# Maturing an antibody Fv against MoeB, change by change

The target was MoeB, a molybdopterin biosynthesis protein from Stappiaceae, a bacterial family; the stretch used here may be one domain of it. MoeB takes part in making the molybdenum cofactor. The binder was an antibody Fv, a VH paired with a VL. Structures and shifts in binding alike were computed, never measured.

Target sequence: MKISKLFSLFARFDRLSPGDAYEGSLRGDVTIIDVRTPNEWKATGSPKSSRRICQNDKDFEAAVLGLLEAAPDTTLALSCLSGSRAKSAARRLRKVGLTNLKIVEGGISKWVQGGLPVDT

Starting Fv, VH then VL: VH: EVQLVESGAEVKKPGSSVKVSCMASGGTFSRLALSWVRQAPGQGLEWMGGIFALTGIINYAQKFQGRVTITADASTSTVYMELSSLRSEDTAVYYCARLVDSDNDDYPSAIMDVWGQGTTVTVSS VL: QSALTQPASLSGSPGQSITISCSGSSSNDAMDYAISWYQQHPGKAPKLIIYDNSKRPSGVSDRLSGSKSGTTASLTISGLQAEDEADYYCSSLSRSEVGVFGGGTKLTVL

This is the structural model for those sequences.
Amino acid sequence: MKISKLFSLFARFDRLSPGDAYEGSLRGDVTIIDVRTPNEWKATGSPKSSRRICQNDKDFEAAVLGLLEAAPDTTLALSCLSGSRAKSAARRLRKVGLTNLKIVEGGISKWVQGGLPVDT
Amino acid sequence: EVQLVESGAEVKKPGSSVKVSCMASGGTFSRLALSWVRQAPGQGLEWMGGIFALTGIINYAQKFQGRVTITADASTSTVYMELSSLRSEDTAVYYCARLVDSDNDDYPSAIMDVWGQGTTVTVSS
Amino acid sequence: QSALTQPASLSGSPGQSITISCSGSSSNDAMDYAISWYQQHPGKAPKLIIYDNSKRPSGVSDRLSGSKSGTTASLTISGLQAEDEADYYCSSLSRSEVGVFGGGTKLTVL
């Protein structure tokens, strides 16, 4: 079955389990972005090796694009508390031309439940 | 706010080609995804193809594959649709429309929220 | 064959409610995705009136409502007025094409 490349602009986002996202980040294949607020970061920490870029910042898209200058082929895996904000953030990034986007399933909640390391 | 303005009406002979333009204003052209939709007299809407201006990614409807070409010119904020080997059945109004996604996490969607005024193309000998 | 099936015509009297159906064919994936609805008056471009199955763009009357259940989407127009007389198209996407339209429904207000 042929899938239109234009379809990908409107398709659902693929998900990564926290474990797969973590392993990918260690290999350099995945860049995890914690899109939550600074207060949430302070309260829980963030997924190990993640980049902290709040989706409410007016410069959100520009900050994410800046990450790709150093690693243009990386998969961007967006993480929030449980998943819904990460999907909203991914849609905003897709609207500025990014296509290699995935959602960290269950966000920081599932990350911690899985025993994965957290940066404070 | 995005607005789409199409080129003027065309009268063409069978076997020729037509190139309709769609000029976008009021937004960021590189973020524009745009589709072409036609409507023959008394008939329904028919999707012809679409383009994402930033990357040049294109999708054509199977019915028009091989006859339709969609291009974008960022310097003039204009998207073009060219239909070749025209037949009388190609007499129609040709619309451009902005493709956007919704913010719905549960259902993928593509919607056409802004439309050009339409370009009438008449194919007659 | 259209991927989305609508009745060709419907009619109603001023003040009544009517419902326009939109259903998918078993041969495509159009009903796996969100449905939008377009209203078109004679000589005019289509106008988006419902997206994401049930949401209204700014400026669209709350007399128009959409829903989707199973393999059927519905557009309901309550309190029919003369201005509602138009053609209505449901639309979705598919993996092979990002624009899929139903055949259209001509609504007459008598």
């Amino acid at each position: 079955m042929k899938i239109s490349k234009l379809f990908s602009l409107f398709a659902r986002f693929d998900r990564l389990s926290p474990g797969d996202a973590y392993e990918g980040s260690l290999r350099g294949d995945v860049t995890i972005i914690d899109v939550r607020t600074p207060n949430e970061w302070k309260a829980t920490g963030s997924p190990k090796s993640s980049r902290r870029i709040c989706q409410n910042d007016k410069d959100f898209e520009a900050a994410v694009l800046g990450l790709l200058e150093a690693a243009p082929d990386t998969t961007l895996a967006l993480s929030c508390l449980s998943g819904s904000r990460a999907k909203s953030a991914a849609r905003r990034l897709r609207k500025v031309g990014l296509t290699n986007l995935k959602i960290v399933e269950g966000g920081i909640s599932k990350w911690v439940q899985g025993g994965l390391p957290v940066d404070t | 706010e995005v607005q789409l303005v199409e080129s003027g009406a065309e009268v063409k002979k069978p076997g020729s080609s037509v190139k309709v333009s769609c000029m976008a204003s009021g937004g960021t052209f590189s973020r524009l995804a745009l589709s072409w939709v036609r409507q023959a007299p008394g008939q329904g809407l028919e999707w012809m193809g679409g383009i994402f201006a930033l990357t040049g990614i294109i999708n054509y409807a199977q019915k028009f594959q091989g006859r339709v070409t969609i291009t974008a010119d960022a310097s003039t904020s204009t998207v073009y649709m060219e239909l070749s080997s025209l037949r009388s059945e190609d007499t129609a109004v040709y619309y451009c429309a902005r493709l956007v996604d919704s913010d719905n996490d549960d259902y993928p969607s593509a919607i056409m929220d802004v439309w050009g005024q339409g370009t009438t193309v008449t194919v007659s000998s | 064959q259209s991927a989305l099936t609508q009745p060709a015509s419907l009619s109603g009297s001023p003040g009544q409610s009517i419902t326009i159906s939109c259903s998918g064919s078993s041969s495509n994936d159009a009903m796996d995705y969100a449905i939008s609805w377009y209203q078109q008056h004679p000589g005019k471009a289509p106008k988006l009136i419902i997206y994401d199955n049930s949401k209204r763009p700014s400026g669209v009357s709350d007399r128009l409502s959409g829903s989707k259940s199973g393999t059927t989407a519905s557009l309901t127009i309550s309190g029919l007025q003369a201005e509602d007389e138009a053609d209505y198209y449901c639309s979705s996407l598919s993996r092979s094409e990002v624009g899929v339209f139903g055949g259209g429904t001509k609504l007459t207000v008598l």

Residues were numbered sequentially along each chain. The modelled site joined two surfaces of the target. One was its N-terminal stretch, where Leu6, Phe7, Leu9 and Phe10 offered a greasy face. The other was a helix carrying the basic residues Lys87, Arg91, Arg94 and Lys95, with Val96 near its end. Arg12 and Arg15 added more positive charge in a neighbouring loop.

In the starting model, VH Phe52, Leu54 and Ile57 and VL Tyr33, Leu93 and Val98 met mostly greasy target residues. VH Asp101, Asp103 and Asp105 faced the basic helix. Each mutant below was compared with the current lead, the best design up to that point.

## 1. VH F52E

The change F52E, in CDR-H2, was predicted to diminish binding, so the starting design remained the current lead. Phe52 had rested against the target's Leu9. The model gave no reliable placement for Glu52, so its new contacts could not be read. A likely reason is polarity: a charged side chain is a poor substitute for an aromatic one beside a leucine.

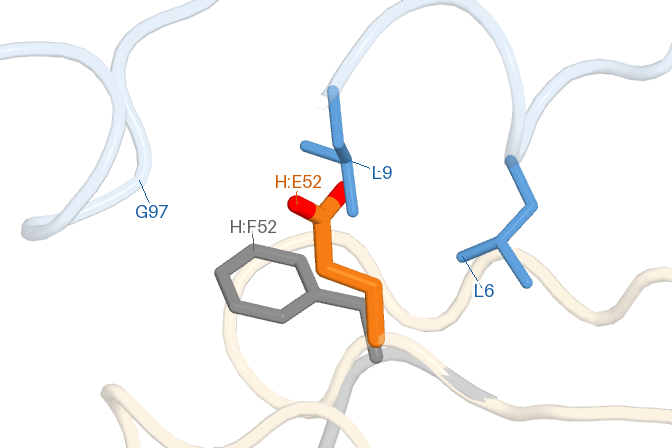
VH F52E laid onto the earlier design's pose, with the old side chain in gray, the new one in orange and the target's Leu6, Leu9 and Gly97 in blue. These views use one predicted model apiece and draw its polar contacts as dashes; only those that persist from model to model count as bonds in the text.

## 2. VH D103G

With D103G, in CDR-H3, the modelled interface improved, and this mutant became the current lead. Asp103 had formed a salt bridge with the target's Lys95. Gly103 instead made a hydrogen bond to Arg91 through its own backbone. VH Asp101 also lost its salt bridge with Lys95, so the gain came despite weaker charge pairing. Perhaps the absence of a side chain suited this crowded position.

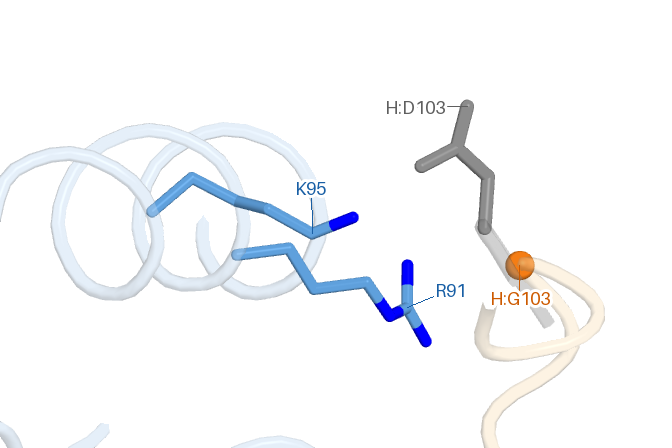
VH D103G beside the target's Arg91 and Lys95.

## 3. VH V100P

V100P, also in CDR-H3, was predicted to diminish binding severely, and the current lead stood. Val100 had made only slight contact with the target's Phe10, so lost contact alone hardly explains the size of the drop. Proline's ring restricts the backbone, and a disturbed loop is one possible cause, but the mutant's placement was too uncertain to show it.

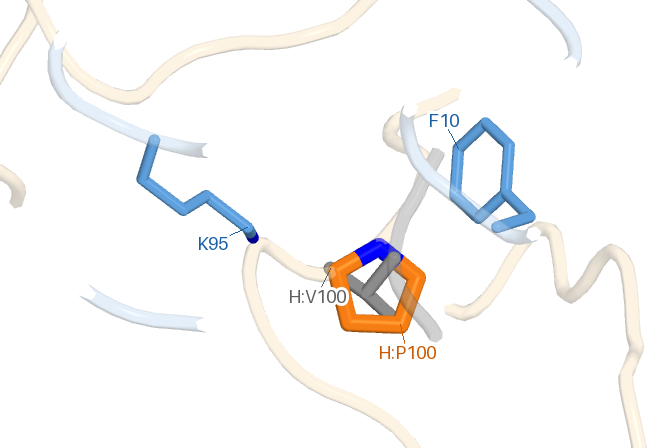
VH V100P laid onto the earlier design's pose, near the target's Phe10 and Lys95.

## 4. VH G50L

Replacing the glycine at the base of CDR-H2, G50L, made the modelled interface deteriorate sharply; the current lead was kept. Gly50 had lain close to the target's Leu6 with little real contact. Leucine is greasy, as Leu6 is, so polarity was not the obvious problem. Size is the likelier one, though no trustworthy pose was available to confirm a clash.

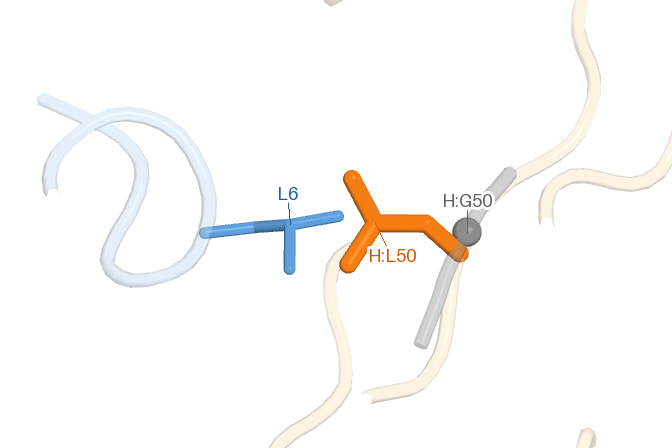
VH G50L laid onto the earlier design's pose, near the target's Leu6.

## 5. VH G103L

The change G103L was predicted to diminish binding, leaving the current lead in place. Gly103 had made a backbone hydrogen bond to the target's Arg91. Leu103 lost that bond and laid its side chain against Arg91 instead. Leucine's bulk, with no charge or polar group to offer the arginine, probably made this a poor exchange.

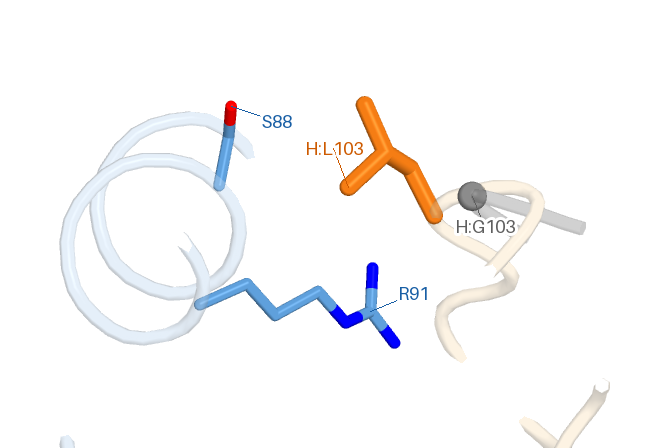
VH G103L beside the target's Ser88 and Arg91.

## 6. VH A33V and Y107L

Together, A33V in CDR-H1 and Y107L in CDR-H3 were predicted to boost binding, and the double mutant became the current lead. Ala33 had only grazed the target's Leu9; Val33 lightly touched Leu6, Leu9, Phe10 and Lys95. Position 107 had no steady target contact before or after. Elsewhere, VH Asp106 gained a salt bridge with Arg15, while VL Val98 lost its contact with Phe10. Valine's larger greasy surface may have helped, but the two changes were never separated.

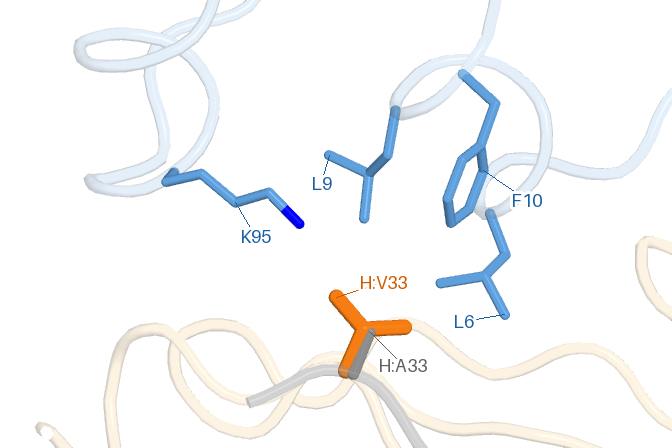
VH A33V near the target's Leu6, Leu9, Phe10 and Lys95.

## 7. VH I58A

Trimming a CDR-H2 side chain with I58A left predicted binding about the same, and the current lead was retained. Neither Ile58 nor Ala58 held a steady contact with the target. Small shifts appeared elsewhere: VH Val33 settled against Leu9 and Asp101 formed a salt bridge with Arg91, while Ile57 lost its contact with Leu6. These may simply have offset one another.

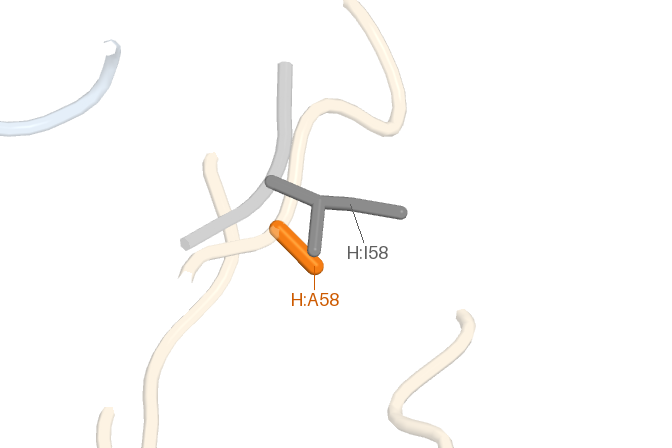
VH I58A, with no target residue close enough to be drawn.

## 8. VH D101N

For D101N, in CDR-H3, the modelled interface deteriorated, so the current lead did not change. Both Asp101 and Asn101 rested against the target's Phe10, and the listed contacts therefore do not separate them. The two side chains are nearly the same size, but asparagine has no charge. Losing a negative charge near the basic helix is the probable reason.

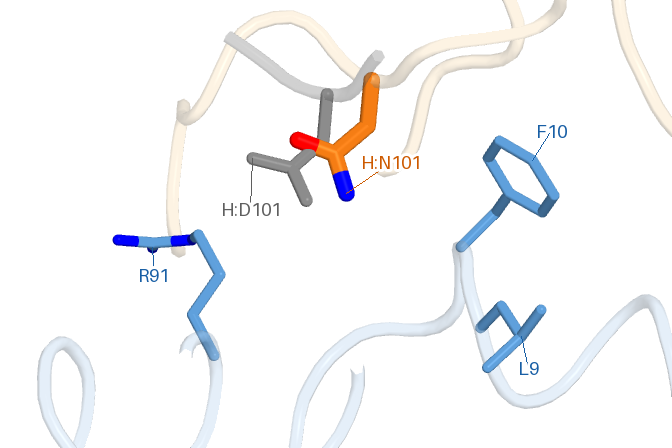
VH D101N near the target's Leu9, Phe10 and Arg91.

## 9. VH G103L, in the newer lead

G103L was introduced again, now alongside Val33 and Leu107, and was again predicted to diminish binding; the current lead stayed. This time Leu103 kept the backbone hydrogen bond to the target's Arg91 and added side-chain contact with it. VH Val33 also gained contact with Leu6, Leu99 with Phe10, and Asp101 a salt bridge with Arg91. Against these, Asp106 lost its salt bridge with Arg15. More contacts did not mean a better prediction, and leucine's bulk remains the simplest suspect.

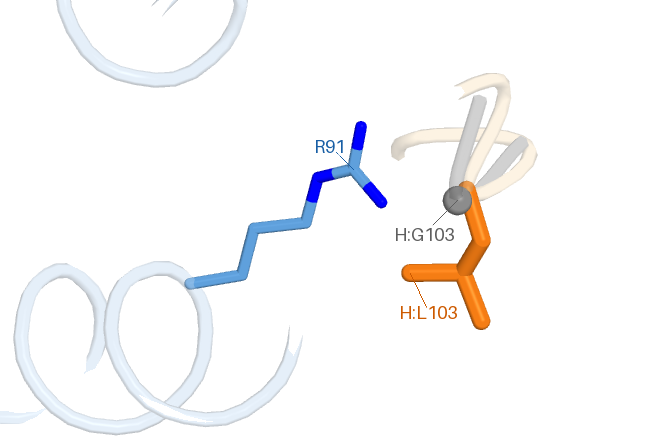
VH G103L, in the later lead, beside the target's Arg91.

## 10. VH R31Q, G50S and D105Y

Three changes, R31Q in CDR-H1, G50S in CDR-H2 and D105Y in CDR-H3, together improved the modelled interface and became the current lead. Arg31 had paired with the target's Glu61; Gln31 lay against Lys95. Ser50, like Gly50, only grazed Leu6. Asp105 had touched Lys87 and formed a salt bridge with it, whereas Tyr105 spread over Lys87, Ser88 and Arg91. VH Leu99 gained contact with Phe10, and Asp101 gained both contact and a salt bridge with Arg91. Removing a positive charge from beside a basic helix may have helped, but no single change can claim the gain.

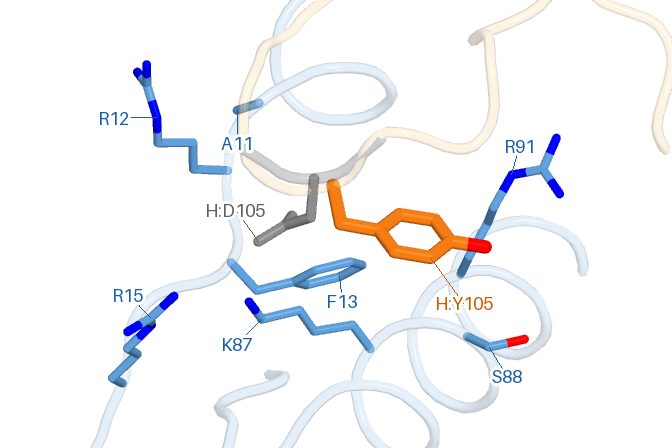
VH D105Y among the target's Ala11, Arg12, Phe13, Arg15, Lys87, Ser88 and Arg91.

## 11. VH Q31N, S50G and Y105D

The combination of Q31N, S50G and Y105D was predicted to diminish binding, and the current lead held. Asn31, shorter than glutamine, only grazed the target's Lys95. Gly50 sat near Leu6 much as Ser50 had. Asp105 touched Lys87 and formed a salt bridge with Arg91, but tyrosine's broader contact was gone. VH Gly103 regained its backbone hydrogen bond to Arg91, while Asn59 lost its hydrogen bond to Ser4 and Asp101 its contact with Arg91. Smaller side chains at 31 and 105 may have cost contact, though the three effects cannot be separated.

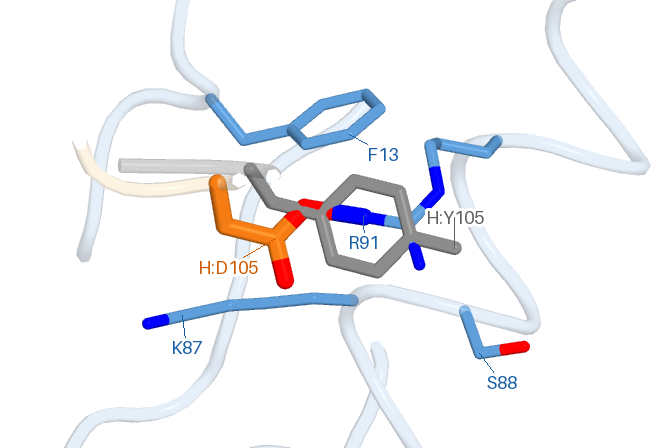
VH Y105D near the target's Phe13, Lys87, Ser88 and Arg91.

## 12. VH Y105M

Y105M, made alone, was predicted to boost binding, and it became the current lead. Tyr105 had covered the target's Lys87, Ser88 and Arg91. Met105 met Phe13 and Arg91 instead, and VH Asp106 moved into contact with Lys87. A plausible reason is that methionine, greasy and without a polar group, suited Phe13 better than tyrosine did.

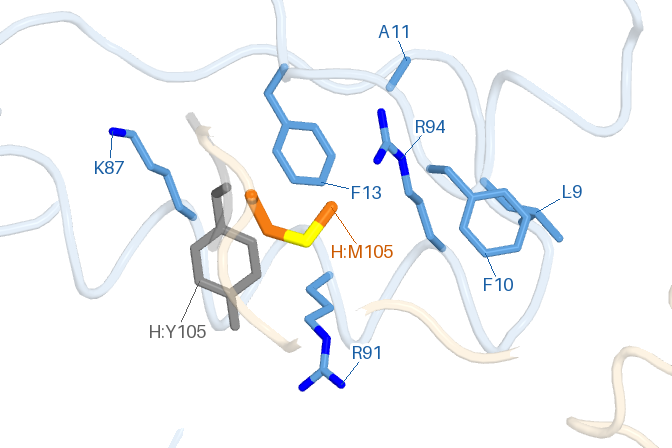
VH Y105M among the target's Leu9, Phe10, Ala11, Phe13, Lys87, Arg91 and Arg94.

## 13. VH G103V and VL L93I

Pairing G103V in VH with L93I in VL's CDR-L3 led to a large predicted loss of binding; the current lead remained. Val103 pressed on the target's Arg91, which Gly103 had only grazed. Ile93 kept Leu93's contacts with Phe7 and Phe10. VH Asp106 lost its contact with Lys87, and Pro108 its contact with Ala11. Added bulk at 103 may have pushed the loop away, but the pair was not tested separately.

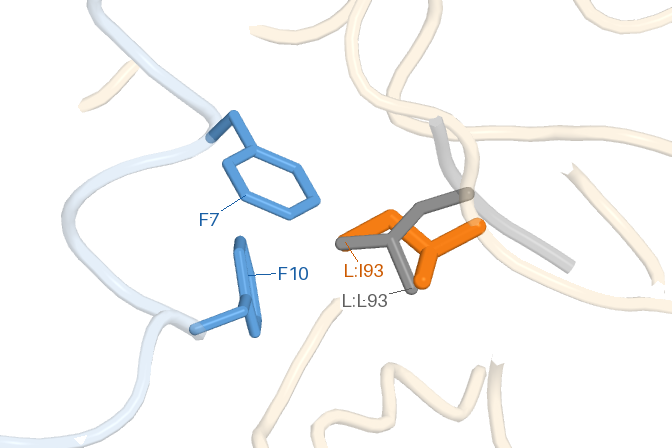
VL L93I beside the target's Phe7 and Phe10.

## 14. VH F52H and G103N, VL D29Y

With F52H and G103N in VH and D29Y in CDR-L1 of VL, the modelled interface deteriorated greatly, and the current lead was unchanged. Phe52 had covered the target's Leu9 and Lys95, Gly103 had lain near Arg91, and VL Asp29 had grazed Met1. None of the three new side chains could be placed reliably. Histidine is more polar than phenylalanine, which may have weakened the contact with Leu9, but the shares of the loss are unknown.

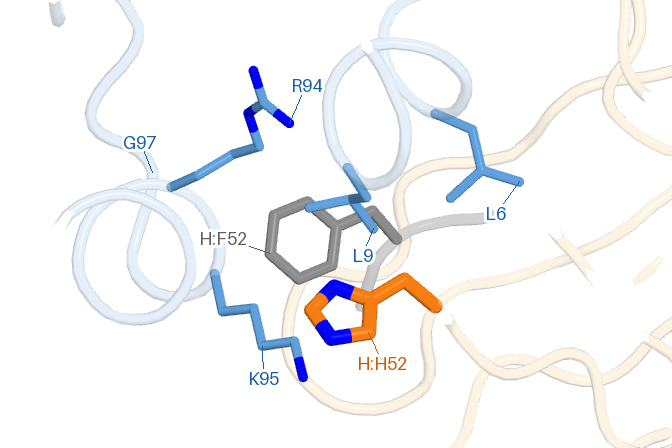
VH F52H near the target's Leu6, Leu9, Arg94, Lys95 and Gly97.

## 15. VH V33A and F52W

V33A together with F52W was predicted to diminish binding, so the current lead stayed. Ala33 grazed only the target's Leu9, where Val33 had also reached Leu6. Trp52 kept Leu9 and Lys95 and added Arg94 and Gly97. VH Met105 gained contact with Lys87 as Asp106 lost it. Tryptophan's wider contact evidently did not rescue the pair; its extra size or the smaller alanine could be at fault.

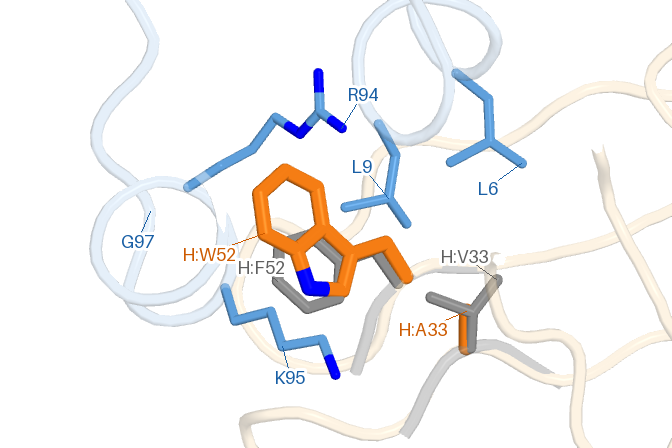
VH F52W and V33A near the target's Leu6, Leu9, Arg94, Lys95 and Gly97.

## 16. VH S50K, F52W and D101S

S50K, F52W and D101S together were predicted to diminish binding by a large margin, and the current lead was kept. Ser50 had grazed the target's Leu6, Phe52 had covered Leu9 and Lys95, and Asp101 had touched Phe10 and Arg91 while forming a salt bridge with Arg91. The replacements had no dependable pose. Charge offers a likely reason: lysine added a positive charge and serine removed a negative one, facing a basic surface.

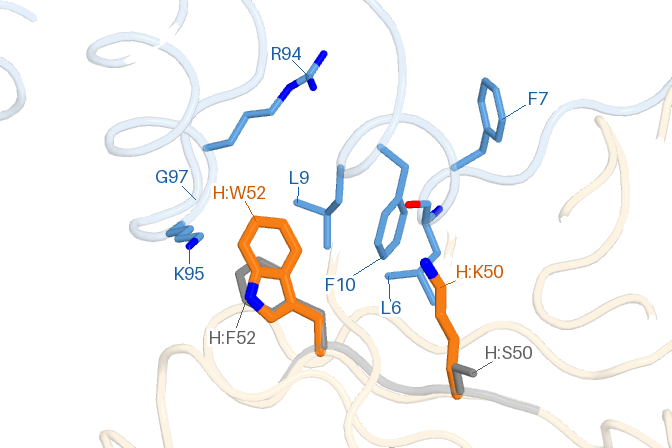
VH F52W and S50K laid onto the earlier design's pose, near the target's Leu6, Phe7, Leu9, Phe10, Arg94, Lys95 and Gly97.

## 17. VL L93V and S94N

In CDR-L3, L93V with S94N made the modelled interface deteriorate, and the current lead stood. Leu93 had touched the target's Phe7 and Phe10; Val93 kept only Phe7. Position 94 grazed Phe7 either way. VH Val33 gained contact with Leu6, while Asp106 lost Lys87. Valine's smaller side chain probably accounts for the lost Phe10 contact, though S94N may also have contributed.

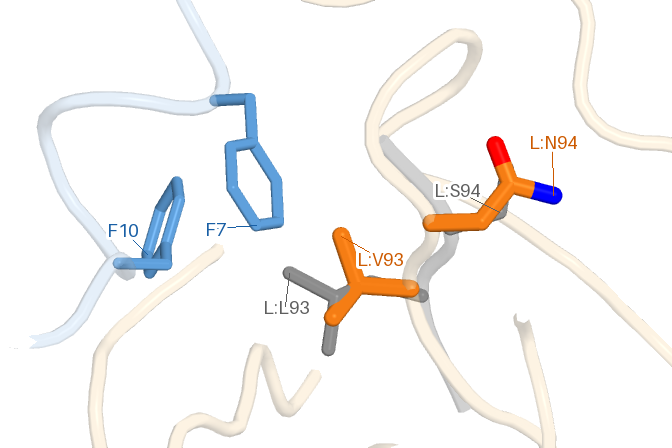
VL L93V and S94N beside the target's Phe7 and Phe10.

## The final design

The best design was the Y105M mutant, which also carried R31Q, A33V, G50S, D103G and Y107L in VH. It was predicted to bind far better than the starting Fv.

Final Fv, VH then VL: VH: EVQLVESGAEVKKPGSSVKVSCMASGGTFSQLVLSWVRQAPGQGLEWMGSIFALTGIINYAQKFQGRVTITADASTSTVYMELSSLRSEDTAVYYCARLVDSGNMDLPSAIMDVWGQGTTVTVSS VL: QSALTQPASLSGSPGQSITISCSGSSSNDAMDYAISWYQQHPGKAPKLIIYDNSKRPSGVSDRLSGSKSGTTASLTISGLQAEDEADYYCSSLSRSEVGVFGGGTKLTVL

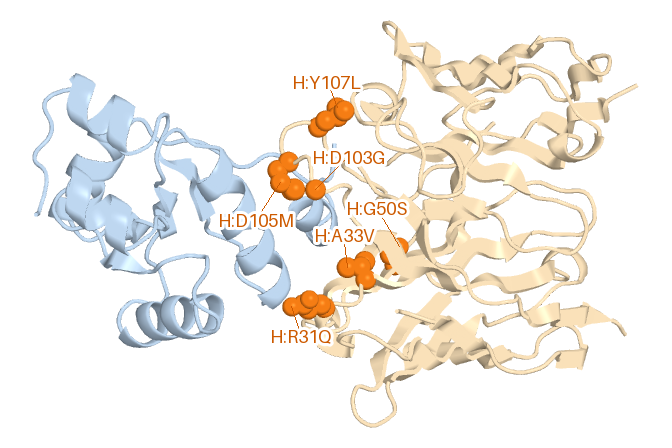
The whole final complex, with the target in pale blue, the binder in pale orange and the side chains that differ from the start as orange spheres.

## What this target wanted from a binder

The predictions favored greasy side chains over the target's N-terminal stretch. At VH 52, phenylalanine was preferred to glutamate in a direct test; histidine and tryptophan fared worse only in combinations. At VL 93, leucine was favored over isoleucine and valine, again with other changes present. VH Leu54, Ile57 and Leu99 and VL Tyr33 and Val98 made similar contacts but were never varied.

Facing the basic helix, the predictions favored a negative charge at VH 101, where asparagine alone was worse. Negative charge was not welcome everywhere, however: at VH 103, glycine beat aspartate, and leucine lost twice. Valine and asparagine there also appeared in losing combinations. At VH 105, methionine beat tyrosine directly, while aspartate was compared only in groups. VH Asp106, modelled close to Arg12, Arg15 and Lys87, was not tested.

Space mattered too. The predictions favored a small residue at VH 50 and disfavored leucine strongly, but did not settle serine against glycine. Proline at VH 100 was best avoided. Glutamine at 31, valine at 33 and leucine at 107 came with winning groups, so their own value stayed uncertain. VH 58 tolerated alanine. Finally, extra contacts were an unreliable guide: several mutants gained them and were still predicted to bind less well.